A binder for this site on the bacterial mitomycin resistance protein had to satisfy several kinds of chemistry at once: a helix bristling with arginines, an acidic loop beside hydrophobic side chains, and a pair of tryptophans with more positive charge nearby. Every structure and binding effect described here was predicted by computation, and none was measured.

Target sequence: MNSSRVPGEDSDLTELVNVGRSVARYFERIGITRIAQLVDQEPVDLYEQMSAAFGERLDPCLLDTVMSAVDQAEGRPARPWWHYTPQRKRLPAWRNR

Starting antibody Fv: VH: QVQLQQSGPRLVRPSQTLSLTCAISGDSIGIPSRVWSWIRQSPSRGLEWLGRTFWDDDWDNKYAVSVESRITVNPDTSRNQFTLQLNSVTPEDTALYYCARLLGDDLFANAFGYWGQGTLVTVSS VL: QSALTQPASVSGSPGQSITISCTGTSSDVGRFGFVHWYQQHPDKAPKVLLYEDDKRPSGVSSRFSGSKSGNTASLTISGLQAEDQADYHCQSDATASTVVFGGGTKLTVL

Here is the predicted structure of the unmutated complex.
Amino acid sequence: MNSSRVPGEDSDLTELVNVGRSVARYFERIGITRIAQLVDQEPVDLYEQMSAAFGERLDPCLLDTVMSAVDQAEGRPARPWWHYTPQRKRLPAWRNR
Amino acid sequence: QVQLQQSGPRLVRPSQTLSLTCAISGDSIGIPSRVWSWIRQSPSRGLEWLGRTFWDDDWDNKYAVSVESRITVNPDTSRNQFTLQLNSVTPEDTALYYCARLLGDDLFANAFGYWGQGTLVTVSS
Amino acid sequence: QSALTQPASVSGSPGQSITISCTGTSSDVGRFGFVHWYQQHPDKAPKVLLYEDDKRPSGVSSRFSGSKSGNTASLTISGLQAEDQADYHCQSDATASTVVFGGGTKLTVL
Repeated sequence: MNSSRVPGEDSDLTELVNVGRSVARYFERIGITRIAQLVDQEPVDLYEQMSAAFGERLDPCLLDTVMSAVDQAEGRPARPWWHYTPQRKRLPAWRNR
Repeated sequence: QVQLQQSGPRLVRPSQTLSLTCAISGDSIGIPSRVWSWIRQSPSRGLEWLGRTFWDDDWDNKYAVSVESRITVNPDTSRNQFTLQLNSVTPEDTALYYCARLLGDDLFANAFGYWGQGTLVTVSS
Repeated sequence: QSALTQPASVSGSPGQSITISCTGTSSDVGRFGFVHWYQQHPDKAPKVLLYEDDKRPSGVSSRFSGSKSGNTASLTISGLQAEDQADYHCQSDATASTVVFGGGTKLTVL
């Protein structure tokens, strides 16, 4: 069975697994509208930009979703967002301030 | 079919703790991305989201600012249910209480597709 | 925290189209937010009609449609029927994990 679950770099963000229309609008708020713009991005930096744009610390699980999105944009396998929770919890605490 | 069945007392005195239970059938509370919420409704404030829990390596809780000092949502995987505890209630907490689950698996699109039958709780001295 | 603004009531006759508005900010209703719509009959729990502005769950009539312009979302009911008489609530996400509802609109079918 052929699947289009690994979209090309120039495709709409919602083609990424874990990225629905709501998450795509969080990316849009920080100026990211295309998958190619995720390449070489640091997920924590993107999360902090999103939090700054909203003026408050956002849900930590958003960072898990951003990690997944960056991985997929860089050609790595699509995983459920909760796959990234242990990785997030190992990050230095200052990144979740 | 997913069904949410509520139970709990209908009359609570001021300063006591309101406690309601939502029993789940046709689904499992411990599945990641299943988000379990409490919502209440009153004539003066309409529908009001109170808080939610979900499993993600641990139970992840979030509460509305208006009640966060008084509320606890407790999941129970062995009974496949979750409870609402609201401490130090006043007559302003009189409302029709609903438990609910999100329609889909997206934590960031909070559309409530499954609702309990509602429990009218009166807080009266 | 902040409530979304809905008209308190609207009315229409069978066969007509009516529109219910929901006004907020760019972050909840507008460009960066989503609106969900619920129908609630007396003594019943709310039922989702539309989610993510305009998507219909399976089993919801195509007579219900959603649209958004600026910071105002609209629920349109075409071919109004007696059973459409109910309360209608809009809802958005105030942040990624925070939920806000409108005050509700009572629809009367005359």

Numbering is sequential along each chain and follows no antibody scheme. Each trial was compared with the parent sequence, meaning the best design up to that point.

Trial 1 made the light-chain swap K55R in CDR-L2, where the lysine lay against target R21 despite their shared positive charge. The swap was expected to enhance affinity, and it entered the parent sequence. The arginine kept both the contact and the unfavorable charge pairing, so the contacts did not explain the gain.

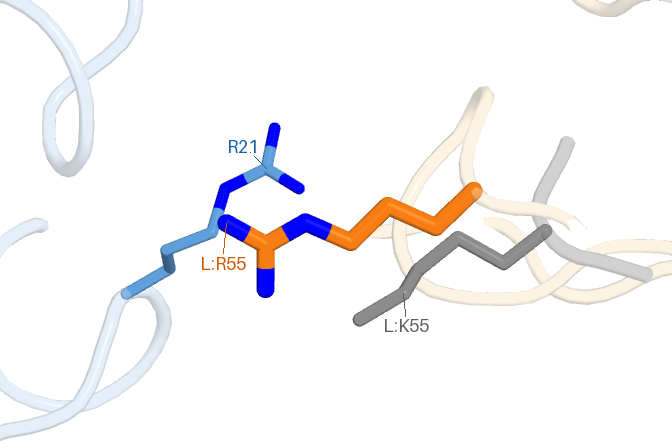
Light-chain K55R beside target R21, with the old side chain gray, the new one orange and the target blue. Here and below, any dashes link polar atoms that lie close in one sampled model; the text follows the consensus of the predictions, so the two can differ.

Trial 2 tested light-chain G30E in CDR-L1, at a glycine that only grazed target R25. Predicted affinity stayed about the same, and the glycine was retained. The glutamate found no stable partner, while light-chain S27 lost a hydrogen bond to target R29 and light-chain R31 lost a salt bridge to target E28. Merely placing an acid near the basic helix was apparently not enough.

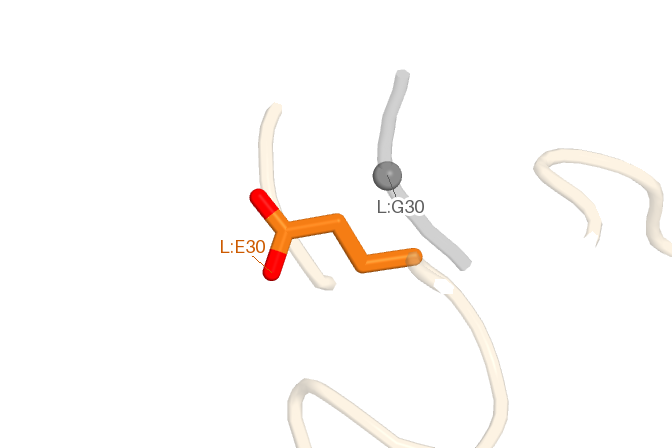
Light-chain G30E, with no target residue near enough to draw.

In trial 3, heavy-chain A109N replaced a CDR-H3 alanine in marginal contact with target S22. Enhanced affinity was predicted, and the swap was carried forward. The asparagine made no lasting target contact. Elsewhere, light-chain T95 gained contact with target L58, and light-chain A96 lost its packing against target Y26. An indirect effect on the loops was possible, but the cause remained unclear.

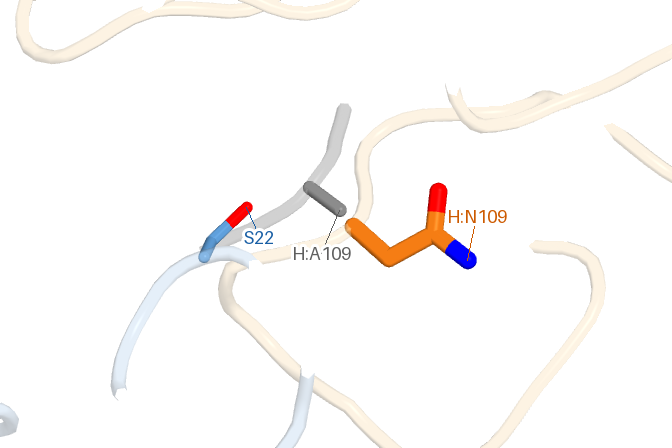
Heavy-chain A109N near target S22.

Trial 4 introduced heavy-chain D57G in CDR-H2, where the aspartate formed a salt bridge with target K89. Little change in affinity was expected, so the parent sequence stood. The glycine hardly reached that lysine, but heavy-chain D56 and D58 both picked up salt bridges to it, probably compensating for the missing acid.

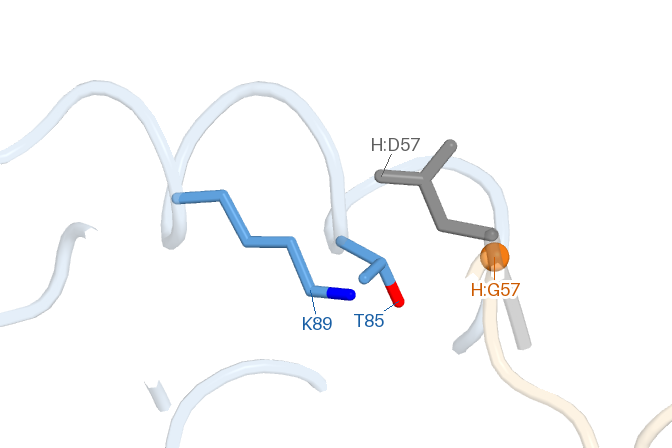
Heavy-chain D57G with target T85 and K89.

Trial 5 combined heavy-chain D56Y and D57Y. The first aspartate had rested against target W81 and T85, hydrogen-bonded to that threonine and paired with target R88, while lying near the like charge of target D64. The second had paired with target K89. Together the swaps were expected to leave affinity about level, and neither was kept. The first tyrosine contacted target C61, W81, W82 and T85 and hydrogen-bonded to target R88, while the second covered target T85, P86 and K89. Broader packing may have offset the lost salt bridges.

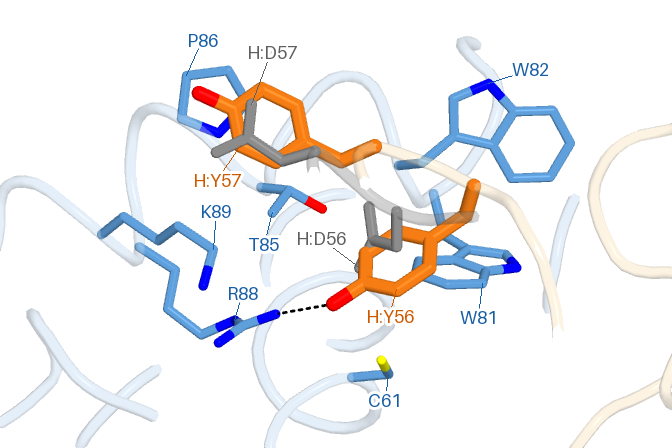
Heavy-chain D56Y and D57Y among target C61, W81, W82, T85, P86, R88 and K89.

For trial 6, light-chain F34E replaced a CDR-L1 ring that lay across target R21, S22 and R25. This was expected to reduce affinity and was dropped. The glutamate hydrogen-bonded to target S22 and formed a salt bridge with target R25, but light-chain E52 lost its bridge to target R21. Arginine offers a flat surface as well as a charge, and the new polar contacts seemingly could not replace a ring against that surface.

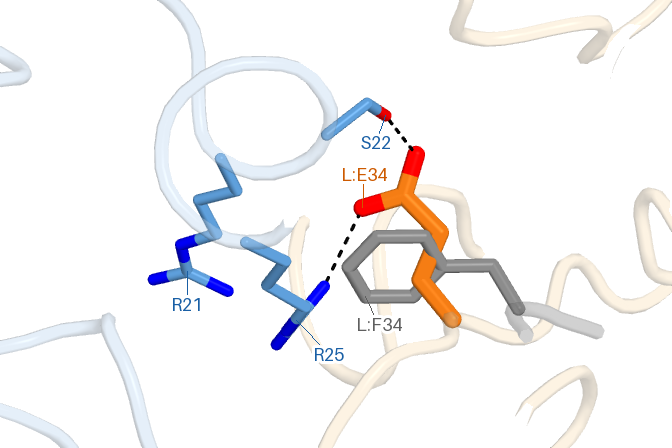
Light-chain F34E facing target R21, S22 and R25.

Trial 7 made light-chain A96R in CDR-L3, where the alanine just brushed target E56. The prediction was reduced affinity, and the alanine stayed. Although the arginine formed a salt bridge with target D59, heavy-chain P32 lost contact with target W82, and heavy-chain D56 lost its packing with target W81 and hydrogen bond to target T85. The new ion pair may have come at the expense of the fit around the tryptophans.

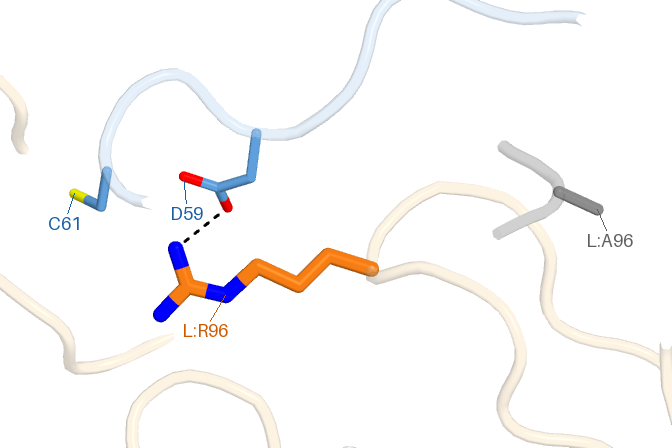
Light-chain A96R near target D59 and C61, with the old binder overlaid on the new pose.

Trial 8 paired light-chain F34Q and E52W. The phenylalanine had covered target R21, S22 and R25, while the CDR-L2 glutamate held target R21 through packing, a salt bridge and a backbone hydrogen bond. The pair was expected to reduce affinity sharply and was discarded. The complex could not be modelled reliably, leaving no contacts to interpret. Removing both a ring and an acid from the arginine helix was a plausible cause, though neither swap could be singled out.

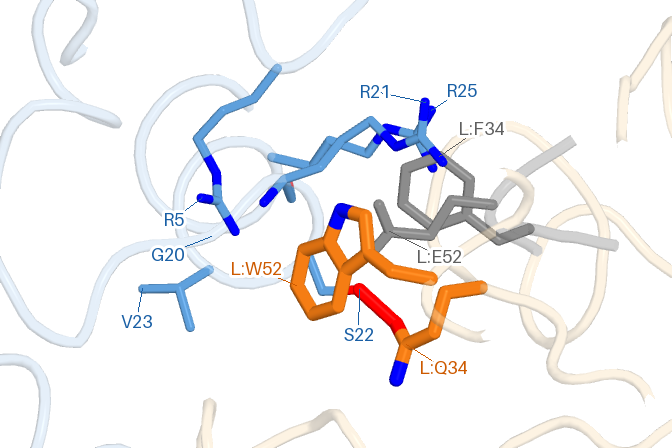
Light-chain F34Q and E52W with target R5, G20, R21, S22, V23 and R25.

Trial 9 joined heavy-chain D56F with light-chain R31Y. The aspartate had engaged target W81, T85 and R88, and the CDR-L1 arginine had a backbone hydrogen bond to target R25. A large reduction in affinity was predicted, so the parent sequence remained. The phenylalanine settled against target W82, H83 and P86, while the tyrosine kept the backbone bond and hydrogen-bonded to target E28. However, backbone hydrogen bonds vanished between heavy-chain F108 and target S22 and between light-chain G33 and target R25. This suggested a wider disturbance that could not be assigned to either swap alone.

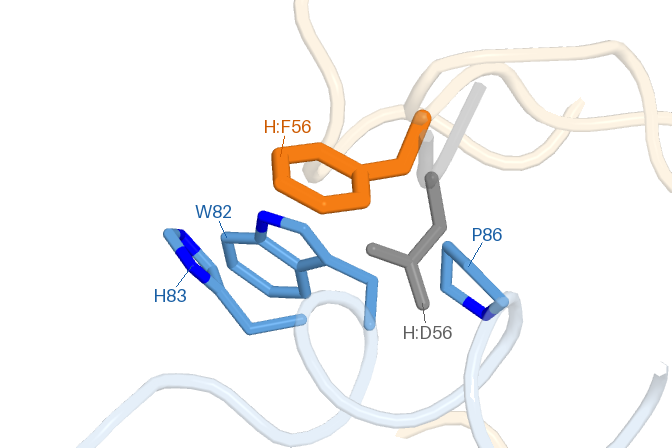
Heavy-chain D56F with target W82, H83 and P86, the old binder superimposed on the new pose.

Trial 10 tried light-chain F34R, again replacing the ring over target R21, S22 and R25. It was expected to reduce affinity and was not adopted. The arginine contacted target R21 and hydrogen-bonded to its backbone, but the light-chain E52 salt bridge and light-chain G33 backbone bond were lost. Since both charges fared worse here, the missing ring was a likelier explanation than repulsion alone.

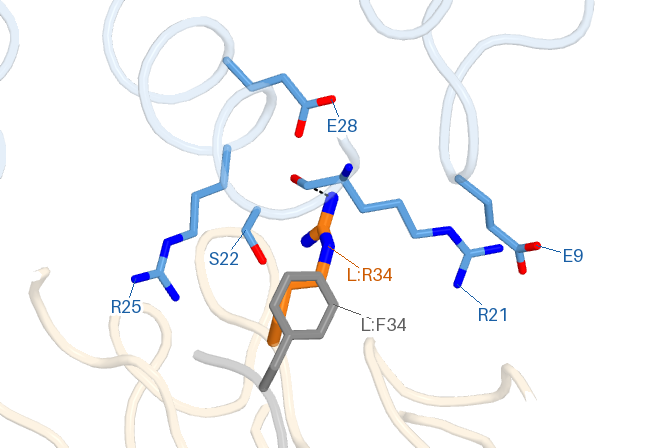
Light-chain F34R among target E9, R21, S22, R25 and E28.

In trial 11, heavy-chain D56V replaced the aspartate that touched target W81, hydrogen-bonded to target T85 and paired with target R88. Expected affinity was essentially unchanged, and the aspartate stayed. Valine gave up the polar interactions and nestled against target W81, W82 and T85. Nonpolar contact, plus relief from the nearby charge of target D64, may have balanced the loss.

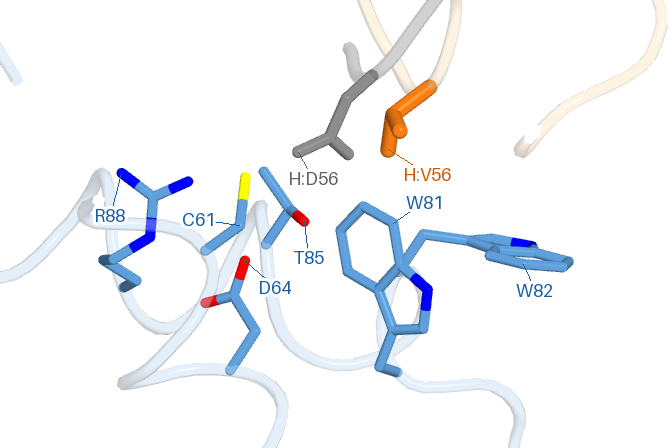
Heavy-chain D56V with target C61, D64, W81, W82, T85 and R88.

Trial 12 made light-chain R55E, reversing the charge of the arginine that leaned against target R21. No real difference in affinity was predicted, and the parent sequence kept its arginine. The glutamate exchanged packing for a salt bridge with target R21. With arginine ahead of lysine and level with glutamate, charge alone did not seem to govern this position.

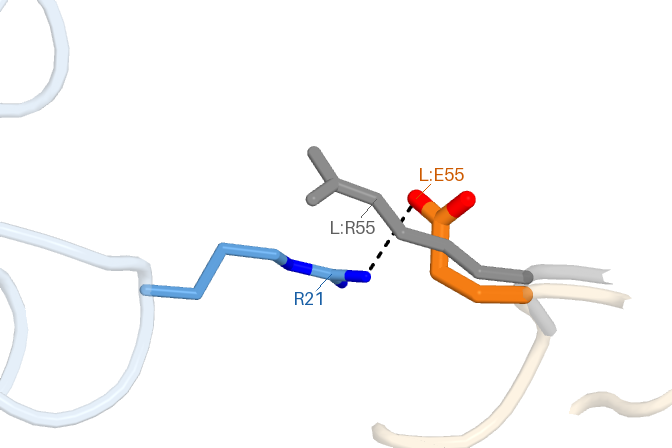
Light-chain R55E next to target R21.

Trial 13 tested light-chain E52V, at the glutamate that held target R21 by a salt bridge, a backbone hydrogen bond and packing. The swap was expected to reduce affinity greatly and was set aside. Valine scarcely reached the arginine, and the binder shifted, separating heavy-chain P32 from target W82 and heavy-chain F54 from target C61. Light-chain D93 gained a salt bridge to target R25, evidently without making up the difference. The glutamate probably helped position the whole Fv.

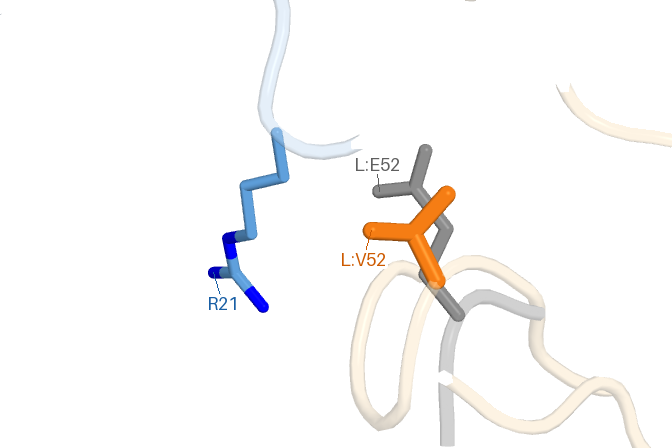
Light-chain E52V beside target R21.

Trial 14 introduced light-chain T95S in CDR-L3, where threonine touched target Y26, F54 and L58 and hydrogen-bonded to target E56. Predicted affinity held roughly steady, and threonine was retained. Serine kept only the contact with target F54, and light-chain D53 lost its salt bridge to target R25. The contacts did not explain why these losses cost so little.

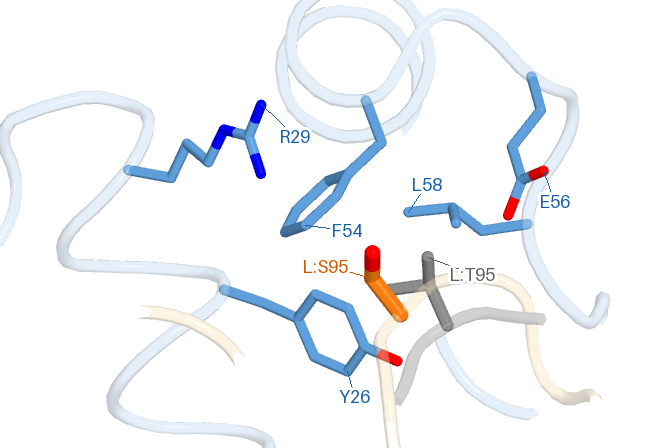
Light-chain T95S with target Y26, R29, F54, E56 and L58.

For trial 15, heavy-chain S33H replaced a small CDR-H1 residue resting against target W82. Affinity was expected to fall steeply, so the serine stayed. Histidine reached both target W81 and W82, but neighboring heavy-chain P32 lost its contact with the latter. The larger side chain may have crowded out a more useful interaction.

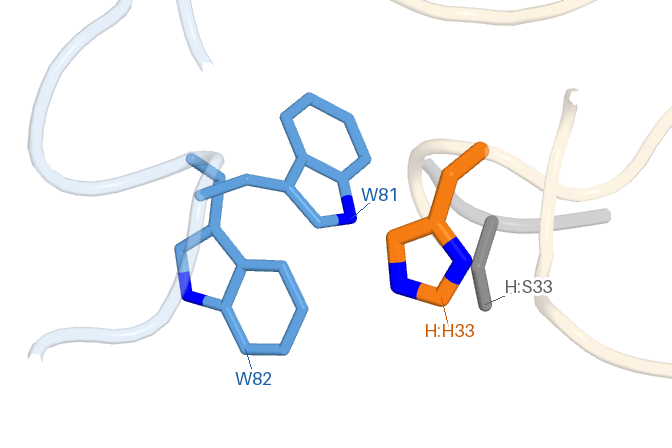
Heavy-chain S33H at target W81 and W82, with the old binder overlaid on the new pose.

Trial 16 made heavy-chain P32E, at the CDR-H1 proline lying against target W82. This was expected to reduce affinity severely and was rejected. No dependable binding geometry emerged. Proline restrains a loop and offers a nonpolar ring to tryptophan, and a flexible, charged glutamate presumably did neither job.

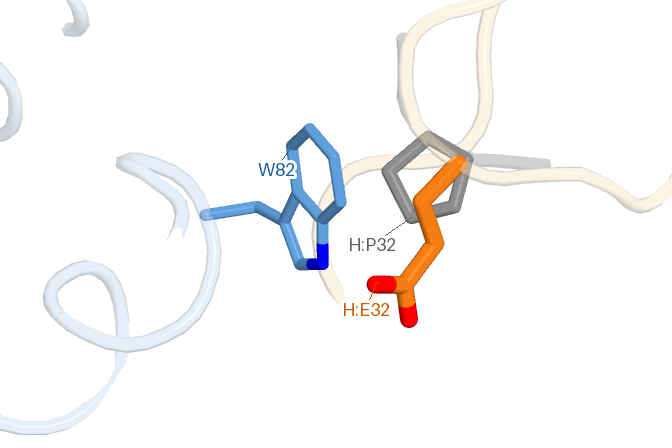
Heavy-chain P32E near target W82.

In trial 17, heavy-chain F108I changed the CDR-H3 residue that sat among target V23, Y26, C61 and L62 and made a backbone hydrogen bond to target S22. Greatly reduced affinity was predicted, and phenylalanine remained. The variant could not be placed on the target with confidence. Hydrophobicity alone appeared insufficient, perhaps because branched isoleucine lacked the reach and flat shape of the ring.

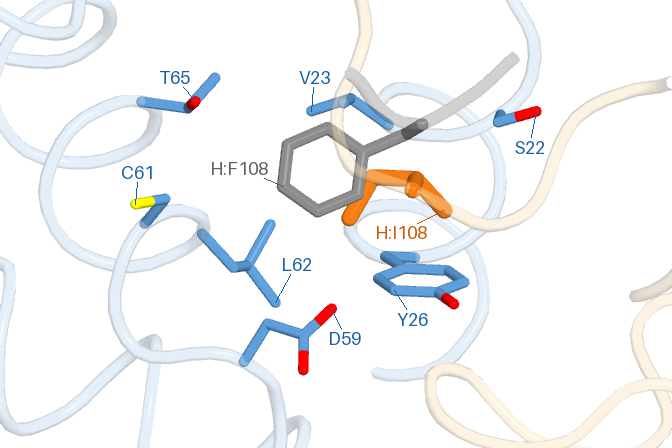
Heavy-chain F108I amid target S22, V23, Y26, D59, C61, L62 and T65.

Trial 18 combined heavy-chain F54H and D57G in CDR-H2. The phenylalanine had touched target C61 and W81, and the aspartate had paired with target K89. The combination was expected to enhance affinity, and both swaps joined the parent sequence. Histidine stayed against target C61 and added a hydrogen bond to target D59. The glycine only skimmed target K89, but heavy-chain D56 bridged to that lysine and no longer lay close to target D64, though it lost its hydrogen bond to target T85. Because heavy-chain D57G alone had been neutral, the histidine was the likely source of the gain, possibly with help from the glycine.

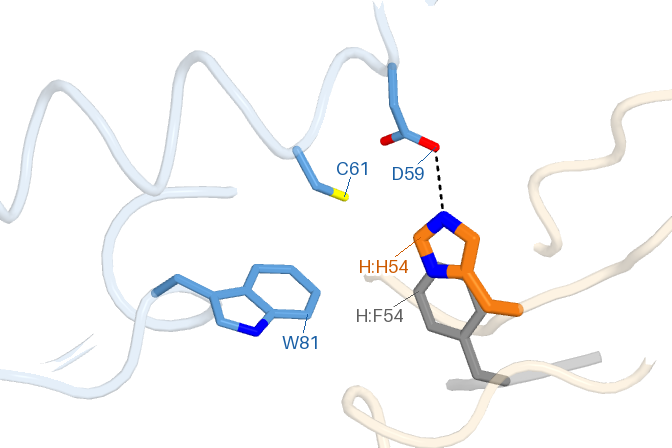
Heavy-chain F54H with target D59, C61 and W81.

The best design overall came from trial 18 and carried light-chain K55R with heavy-chain F54H, D57G and A109N. Its interface was modelled with confidence, and its swaps were together expected to enhance affinity greatly over the start.

Final sequence: VH: QVQLQQSGPRLVRPSQTLSLTCAISGDSIGIPSRVWSWIRQSPSRGLEWLGRTHWDGDWDNKYAVSVESRITVNPDTSRNQFTLQLNSVTPEDTALYYCARLLGDDLFNNAFGYWGQGTLVTVSS VL: QSALTQPASVSGSPGQSITISCTGTSSDVGRFGFVHWYQQHPDKAPKVLLYEDDRRPSGVSSRFSGSKSGNTASLTISGLQAEDQADYHCQSDATASTVVFGGGTKLTVL

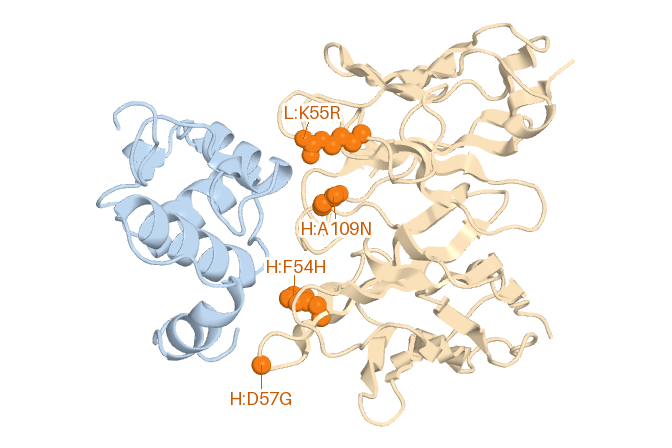
The whole final complex, with the target pale blue, the binder pale orange and side chains that differ from the start shown as orange spheres.

For anyone designing against this site, the predictions favored keeping a few anchors intact. The arginine helix called for an acid at light-chain 52 to hold target R21, and an aromatic ring at light-chain 34 across target R21 and R25. The hydrophobic patch of target V23, Y26 and L62 preferred phenylalanine at heavy-chain 108. Target W81 and W82 were best served by proline at heavy-chain 32 with a small neighbor at heavy-chain 33.

Around those anchors, the predictions favored histidine at heavy-chain 54, a ring able to hydrogen-bond to target D59, tested only alongside glycine at heavy-chain 57. They also favored asparagine at heavy-chain 109 and arginine or glutamate at light-chain 55, for less clear reasons. Heavy-chain 56 and 57 and light-chain 30 and 95 tolerated some variation. The changes to avoid were replacing the anchors, adding bulk beside the proline, and gaining a salt bridge at the cost of established packing.